The target is a resolvase-like protein from Streptomycetaceae.

Target sequence: MEYTLNHSSADRTAMYLRCYPYDTSQMATHQKKLLRQARRLGLAEPVLYLDNGVRSFGPRPALEQFLQRSADGVYKVLLVTGLFVFSIHDNEARALAEGIRSFGCEIVELPSPTRFPATGVNGADLH

Starting minibinder sequence: MKIEKLRKEILKLFKEGEGFPSFIIAKYKLYRQFKSIEKEEDEEKIKKVLKKFKKIIKISKNVDVKKMSSKEILKLFEKLEKVVKED

Modelled complex:
Amino acid sequence: MEYTLNHSSADRTAMYLRCYPYDTSQMATHQKKLLRQARRLGLAEPVLYLDNGVRSFGPRPALEQFLQRSADGVYKVLLVTGLFVFSIHDNEARALAEGIRSFGCEIVELPSPTRFPATGVNGADLH
Amino acid sequence: MKIEKLRKEILKLFKEGEGFPSFIIAKYKLYRQFKSIEKEEDEEKIKKVLKKFKKIIKISKNVDVKKMSSKEILKLFEKLEKVVKED
Repeated sequence: MEYTLNHSSADRTAMYLRCYPYDTSQMATHQKKLLRQARRLGLAEPVLYLDNGVRSFGPRPALEQFLQRSADGVYKVLLVTGLFVFSIHDNEARALAEGIRSFGCEIVELPSPTRFPATGVNGADLH
Repeated sequence: MKIEKLRKEILKLFKEGEGFPSFIIAKYKLYRQFKSIEKEEDEEKIKKVLKKFKKIIKISKNVDVKKMSSKEILKLFEKLEKVVKED
């Protein structure tokens, strides 16, 4: 963590969530986890970008709003539950993540347990 | 003014194109290139960005990502990145 933790004009944090099919309970649970992670890391309260009920291959209006603002340099950090929010294809998810990083926006994923892997939250996305 | 006309055309093209992830990333990378050179007011650099936007839009209209394998999607991403990185 750098000594310039508090940039001039509040550097902003975002969080991005997506699921399919539509599921408000799951999204609320994931949002709470991301908020806790932001607090643990001393990050500003993240602005929510939510694509509830949105397929991996279709238009993503919230992701596009985030990308627009990130390309303008608004966000320094994006929190996600995992890269799967971007795509069910690992290579596409990683490519999207690298694109976001190229804007100077770091990506923070929720930690995974070393010996007790987290259960998948995107199993329904394939259907 | 000639620079303003070029800026308006870039912004018009920015609203066009396909919604698939590899194109969206290329589009927003080019938008950032445009924004980074906007302060320089360099007509030649703006023209280069406009040419890149036209190229990625043409590529995006010639593919059907729903029919592509994971390897083909990666190659599409590399093709679009090559355009983004052109001098």

All structures and binding outcomes here are computed predictions, not experimental measurements.

## Mutant 1: Tyr28Phe

Q: Tyr28, on binder helix 2, rests against the target's Leu67, Gln68 and Phe103. Would Tyr28Phe make a stronger or a weaker candidate?

A: Neither; predicted binding seems equivalent, so the starting design remains the parent. Phe28 keeps Leu67 and Phe103 but loses Gln68, and the binder shifts, its Ser22 gaining a hydrogen bond to target Glu92. The tyrosine hydroxyl appears dispensable here.

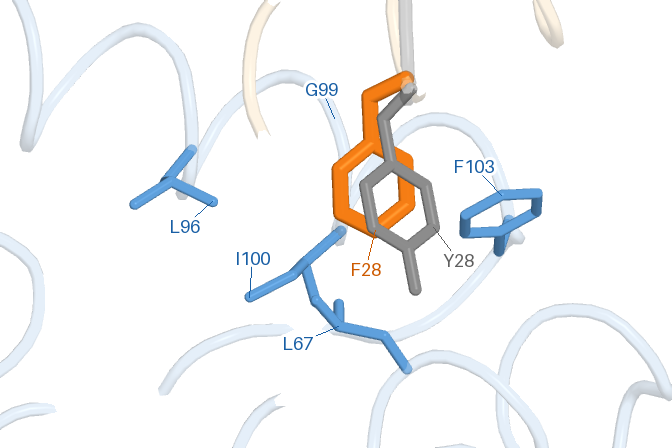
Tyr28Phe, with the parent laid onto the new pose: old side chain gray, new one orange, and target residues, including Leu67 and Phe103, blue. Throughout, dashed lines are the polar contacts of just the one model drawn; the text goes by what most predictions agree on, which may be fewer bonds.

## Mutant 2: Tyr28Thr

Q: Tyr28Thr puts a small side chain at the same site, by target Leu67, Gln68 and Phe103. Keep, cut, or indifferent?

A: Indifferent; modelled binding is flat, and the parent stays. Thr28 touches target Ala71 and Phe103. New contacts elsewhere, from binder Ser22 to target Glu92 and binder Ile73 to target His89, may offset the missing ring.

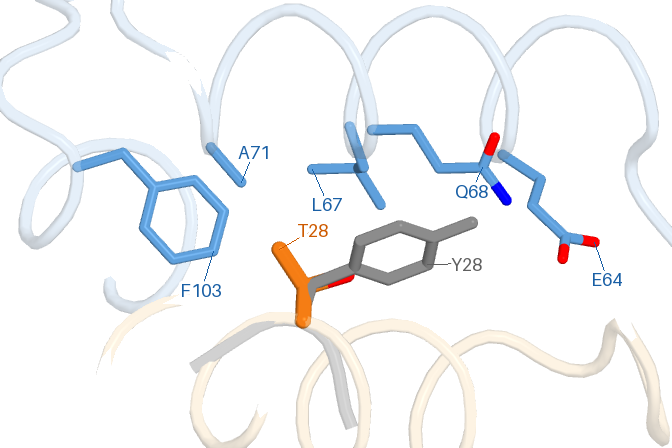
Tyr28Thr among target Leu67, Gln68, Ala71 and Phe103.

## Mutant 3: Arg32Ala

Q: Arg32, on binder helix 2, hydrogen-bonds to the target backbone at Ser102 and Phe103 and leans on Phe103. What happens to binding with Arg32Ala?

A: It is predicted to stay put, and the parent is unchanged. Ala32 loses the hydrogen bonds but still touches Phe103 in a shifted pose, suggesting that those bonds are not essential.

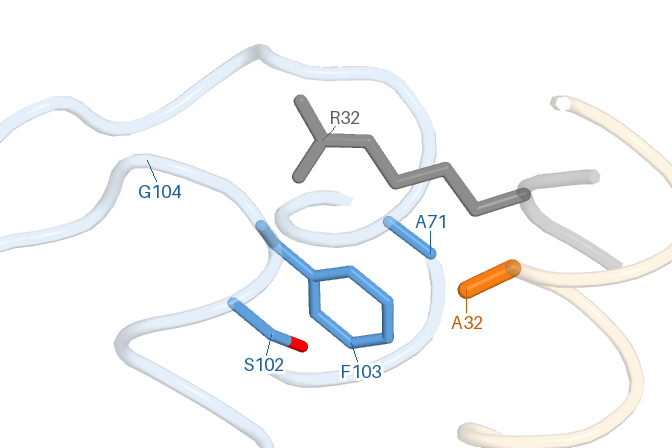
Arg32Ala beside target Ala71, Ser102 and Phe103.

## Mutant 4: Pro21Arg/Arg32Ile

Q: Pro21, at the start of binder helix 2, contacts target Glu92 and Leu96, while binder Arg32 meets target Ser102 and Phe103. Would Pro21Arg/Arg32Ile strengthen the grip?

A: No, it weakens the predicted grip and is dropped. No reliable bound arrangement emerges. Since position 32 tolerates alanine, suspicion falls on trading a compact proline for a long, charged arginine, though neither substitution is tested alone.

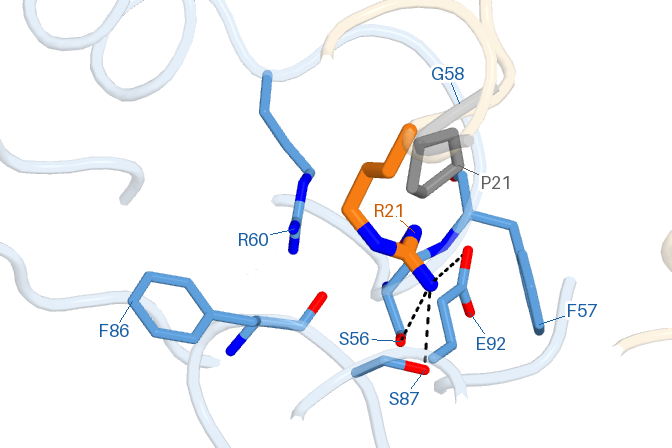
Pro21Arg near target Phe57, Arg60 and Glu92.

## Mutant 5: Pro21His/Ile25Lys

Q: On binder helix 2, Pro21 touches target Glu92 and Leu96, and Ile25 touches target Leu96 and Gly99. Suppose Pro21His/Ile25Lys were introduced: what would happen to binding?

A: It is expected to weaken, so the parent stays. The model cannot place this mutant with confidence. Polar or charged side chains may suit the nonpolar surface around Leu96 poorly, but the two effects cannot be separated.

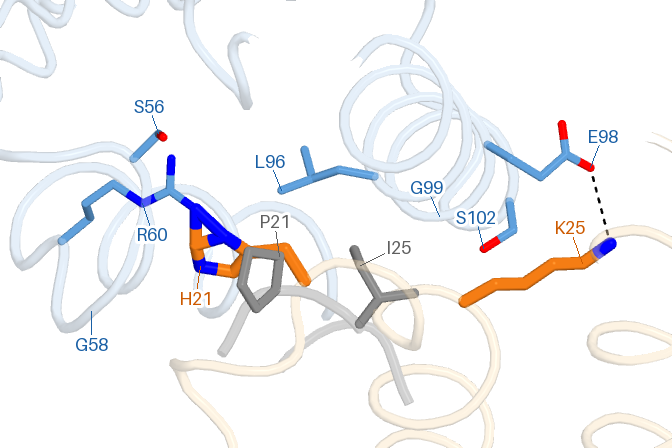
Pro21His/Ile25Lys with target Gly58, Arg60, Leu96 and Gly99.

## Mutant 6: Ile24Leu

Q: Ile24, on binder helix 2, lies against target Glu64. Does Ile24Leu retain less predicted affinity than the parent?

A: No, it is predicted to hold more, and becomes the parent. Leu24 keeps Glu64 and also reaches target Leu67. Leucine branches farther from the backbone and generally favors helices more than isoleucine does; either property could help.

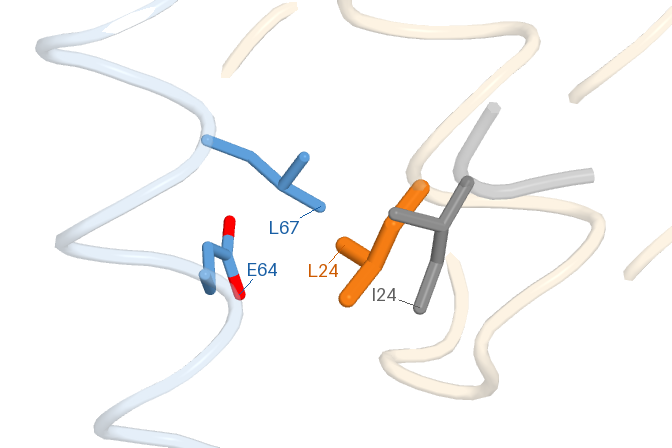
Ile24Leu beside target Glu64 and Leu67.

## Mutant 7: Lys66Glu

Q: Lys66, in a binder loop, touches Phe57 in a target loop. Would Lys66Glu make a stronger or a weaker candidate?

A: Stronger, by prediction, and it is carried forward. Glu66 still touches Phe57, so the contacts do not explain the gain. A negative charge might suit a target loop that carries Arg55 and Arg60, although no salt bridge appears.

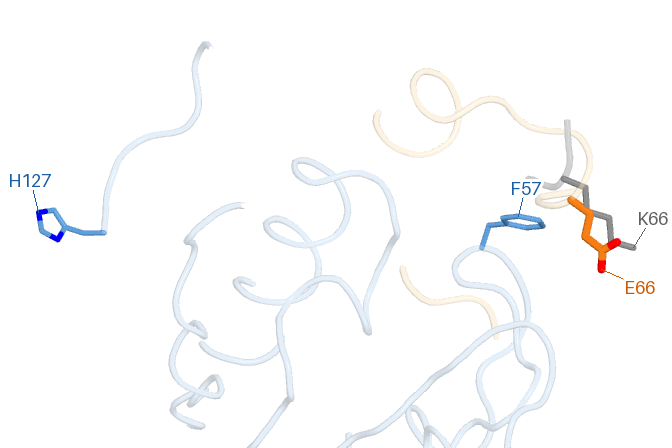
Lys66Glu with target Phe57 and His127.

## Mutant 8: Leu24Arg

Q: Binder Leu24 sits against target Glu64 and Leu67. What is the call on Leu24Arg: keep, cut, or indifferent?

A: Cut; computed binding worsens sharply, leaving no dependable pose. Arginine could in principle pair with Glu64, but a compact, nonpolar fit against Leu67 probably matters more.

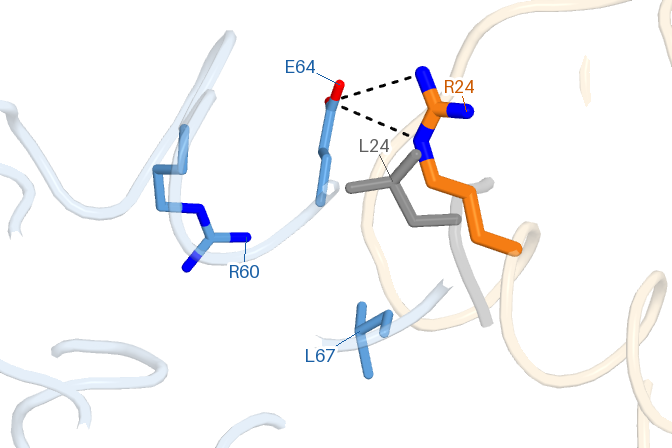
Leu24Arg near target Arg60, Glu64 and Leu67.

## Mutant 9: Lys29Phe/Ser70Lys

Q: Lys29, on binder helix 2, contacts target Phe103. Ser70, on binder helix 4, touches target His89 and hydrogen-bonds to target Glu92. What happens to binding with Lys29Phe/Ser70Lys?

A: It is predicted to fall steeply, and the pair is dropped. The binder's placement becomes uncertain. Lysine may be too long for serine's close polar contact, or phenylalanine may crowd Phe103.

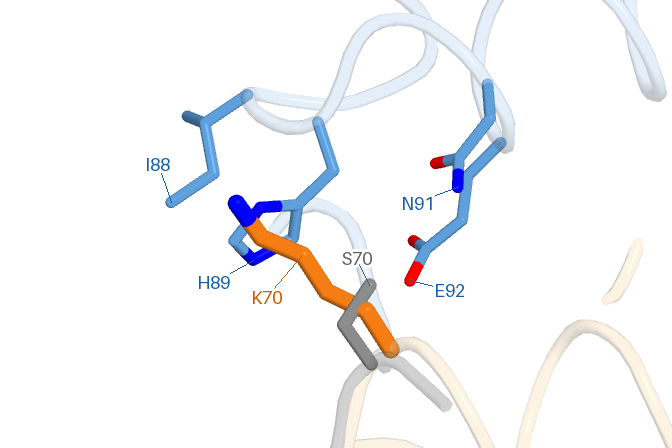
Ser70Lys, with the mutant laid onto the parent's pose, near target His89, Asn91 and Glu92.

## Mutant 10: Phe20Trp

Q: Phe20, in a binder loop, grazes target Phe57, Gly58 and Pro59. Would Phe20Trp strengthen the grip?

A: No, the modelled grip weakens, and Phe20 stays. The larger ring only brushes Phe57 and Gly58. Binder Ser22 gains hydrogen bonds to target Glu92, but binder Tyr28 and Lys29 lose target Ala71 and Phe103, respectively. The extra bulk may disturb how helix 2 sits.

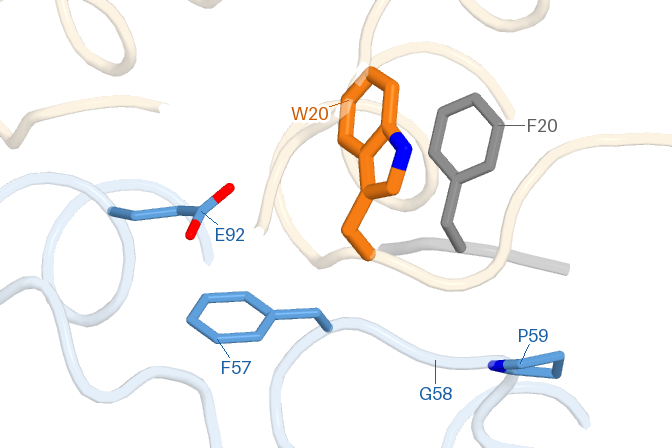
Phe20Trp beside target Phe57, Gly58 and Pro59.

## Mutant 11: Pro21Asp/Tyr28Lys

Q: Binder Pro21 now touches target Arg60 and Leu96. Binder Tyr28 hydrogen-bonds to target Glu64 and contacts the target's Leu67, Gln68, Ala71 and Phe103. Suppose Pro21Asp/Tyr28Lys were introduced: how would binding respond?

A: It is expected to weaken greatly, so the parent stays. No trustworthy pose results. Both substitutions put charges against partly hydrophobic surfaces, a plausible cost that cannot be assigned to either alone.

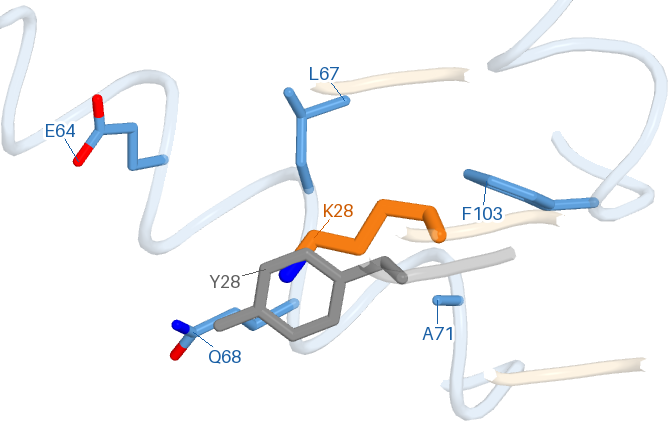
Tyr28Lys among target Glu64, Leu67, Gln68 and Phe103.

## Mutant 12: Phe77Leu

Q: Phe77, on binder helix 4, rests on target Ala95 and Leu96. Does Phe77Leu retain less predicted affinity than the parent?

A: No, its computed affinity is higher, and it becomes the parent. Leu77 touches target Glu92 and Ala95. Some helix 2 contacts are lost, but binder Ser22 gains hydrogen bonds to Glu92 and binder Ile25 reaches Ala95. The smaller hydrophobic side chain may let the binder settle better against this target helix.

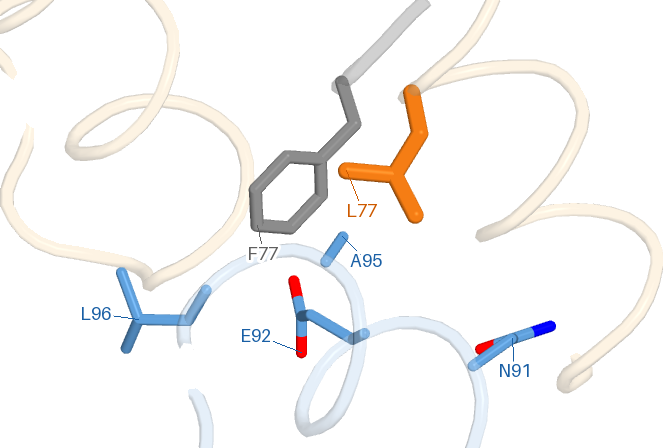
Phe77Leu beside target Glu92, Ala95 and Leu96.

## Mutant 13: Pro21His

Q: In this parent, binder Pro21 lies against target Glu92. Would Pro21His alone make a stronger or a weaker candidate?

A: Far weaker, the model predicts, so proline stays. His21 instead meets the target loop at Phe57, Gly58 and Arg60, and binder Ser22 loses its hydrogen bonds to Glu92. Proline's rigid ring probably helps position the start of helix 2.

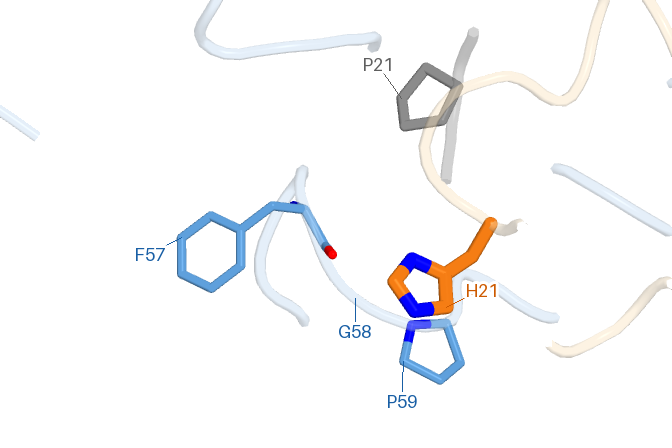
Pro21His, with the parent laid onto the new pose, beside target Phe57, Gly58 and Pro59.

## Mutant 14: Leu74Asp

Q: Leu74, on binder helix 4, touches target Asn91. Keep, cut, or indifferent on Leu74Asp?

A: Indifferent; predicted binding is flat, and the parent stays. Asp74 keeps the contact and adds a hydrogen bond to Asn91, while binder Leu77 loses target Glu92. The new bond may merely repay that loss and the cost of drawing aspartate away from water.

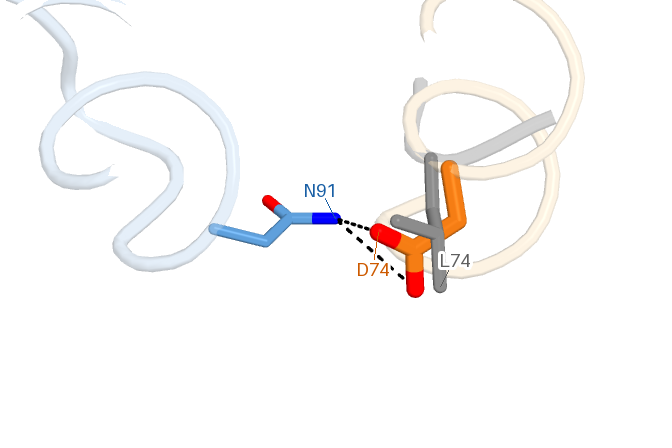
Leu74Asp beside target Asn91.

## Mutant 15: Ser69Tyr

Q: Ser69, in the binder loop before helix 4, makes only glancing contact with target His89. What happens to binding with Ser69Tyr?

A: It is predicted to drop sharply, so Ser69 stays. With no reliable pose, contacts cannot explain the loss. Serine often caps the start of a helix, and a bulky tyrosine might upset that local shape.

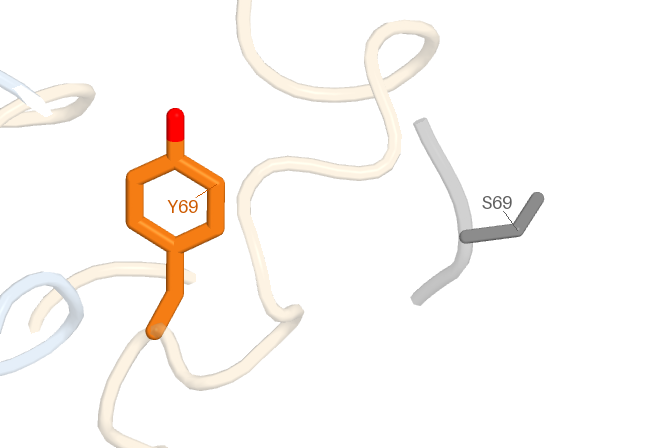
Ser69Tyr, with the mutant laid onto the parent's pose and no target residue near enough to draw.

## Mutant 16: Ser22Leu

Q: Ser22, on binder helix 2, hydrogen-bonds to target Glu92 through both backbone and side chain. Would Ser22Leu strengthen the grip?

A: No, the computed grip weakens, and serine stays. Leu22 keeps the backbone bond and rests against Glu92, but has no hydroxyl to offer the carboxylate. That probably contributes, as may the lost hydrogen bond between binder Ser70 and target His89.

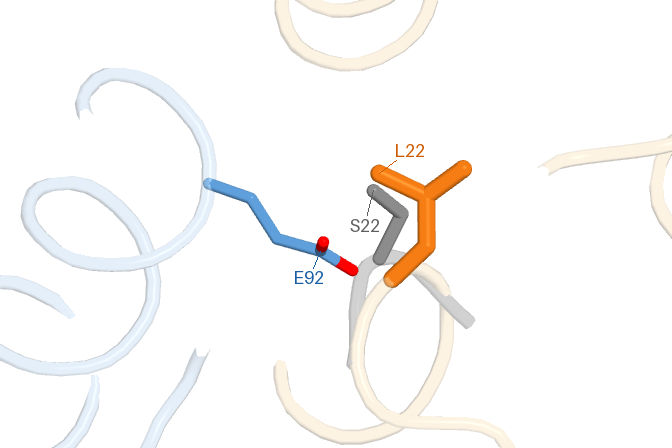
Ser22Leu beside target Glu92.

## Mutant 17: Lys27Tyr

Q: Lys27, on binder helix 2, forms a salt bridge with target Glu64. Suppose Lys27Tyr were introduced: what would happen to binding?

A: It is expected to weaken greatly, and the mutant is dropped. Tyr27 finds no lasting contact with the target. Losing the charge pair with nothing to replace it is the likely cause.

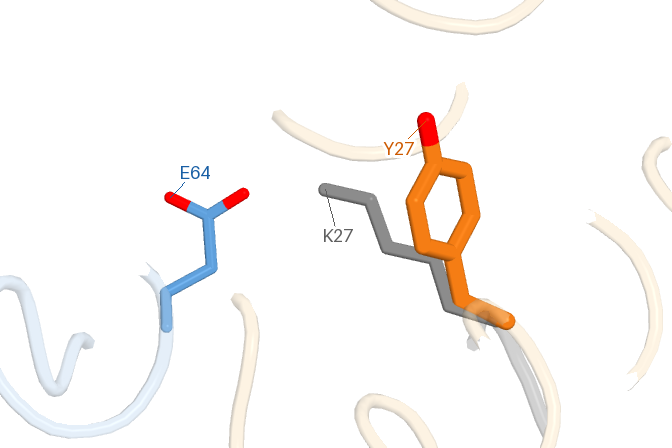
Lys27Tyr near target Glu64.

## Mutant 18: Tyr28His/Ser70Thr

Q: Binder Tyr28 hydrogen-bonds to target Glu64 and touches target Leu67, Gln68 and Phe103. Binder Ser70 hydrogen-bonds to target His89 and, through its backbone, target Asn91. Does Tyr28His/Ser70Thr retain less predicted affinity than the parent?

A: Yes, it is predicted to retain far less, and is dropped. His28 loses Glu64 and Thr70 loses Asn91, while their other contacts persist. Position 28's earlier tolerance hints that threonine's extra methyl is costly, but the parent has since changed and neither substitution is isolated.

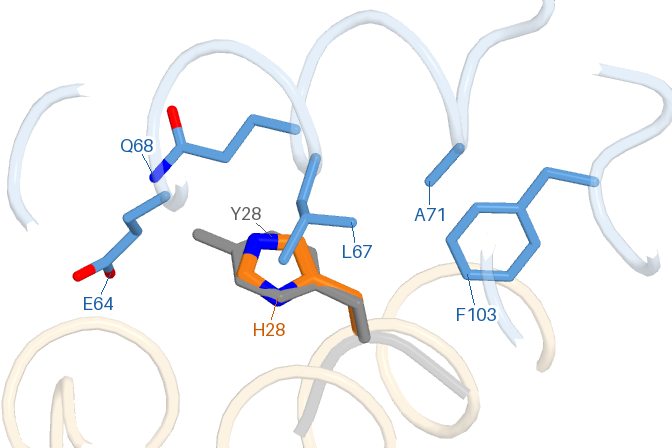
Tyr28His among target Glu64, Leu67, Gln68 and Phe103.

## Mutant 19: Phe14Leu/Leu74Asp

Q: Phe14, on binder helix 1, skims target Glu64 and Gln68, and binder Leu74 touches target Asn91. Would Phe14Leu/Leu74Asp make a stronger or a weaker candidate?

A: Stronger, by prediction, and both substitutions are kept. Leu14 only brushes Glu64, Asp74 hydrogen-bonds to Asn91, and binder Leu77 again loses target Glu92. Because Leu74Asp alone is neutral in the same parent, the gain appears to need Phe14Leu, by itself or together with Asp74. Its faint contact does not explain why.

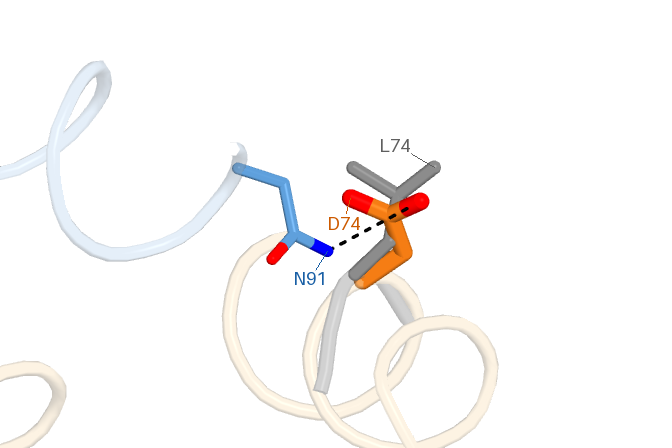
Leu74Asp in the double mutant, beside target Asn91.

## What this target wants from a binder

The best design carries Phe14Leu/Ile24Leu/Lys66Glu/Leu74Asp/Phe77Leu. It is predicted to bind far better than the start, with a confidently modelled interface.

Final sequence: MKIEKLRKEILKLLKEGEGFPSFLIAKYKLYRQFKSIEKEEDEEKIKKVLKKFKKIIKISKNVDVEKMSSKEIDKLLEKLEKVVKED

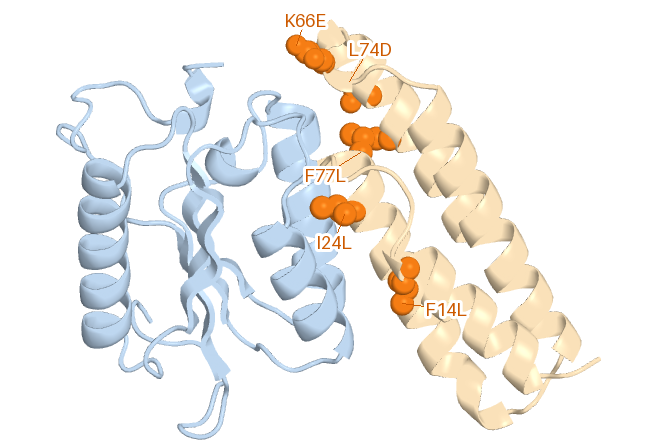
The whole final complex, with the target pale blue, the binder pale orange and side chains that differ from the start as orange spheres.

The predictions favor a binder whose helix 2 covers the target's hydrophobic Leu67, Leu96 and Phe103, with polar anchors on two target glutamates: binder Lys27 pairs with Glu64, and binder Ser22 hydrogen-bonds to Glu92. Along that helix, they favor proline at 21, leucine at 24 and probably a hydrophobic side chain at 25. Binder Tyr28 and Arg32 also sit in the interface, yet the starting design tolerates phenylalanine or threonine at 28 and alanine at 32.

On binder helix 4, the predictions favor leucine over phenylalanine at 77, against target Ala95, and accept leucine or aspartate at 74. Serine is the safer choice at 70, by target His89 and Asn91, though it is only changed in double mutants. Elsewhere on the binder, they favor glutamate at 66, serine at 69 and, alongside Asp74, leucine at 14.

They argue against arginine at binder position 24, histidine at 21, removing either polar anchor, and putting larger aromatic side chains at the lightly touching loop positions 20 and 69.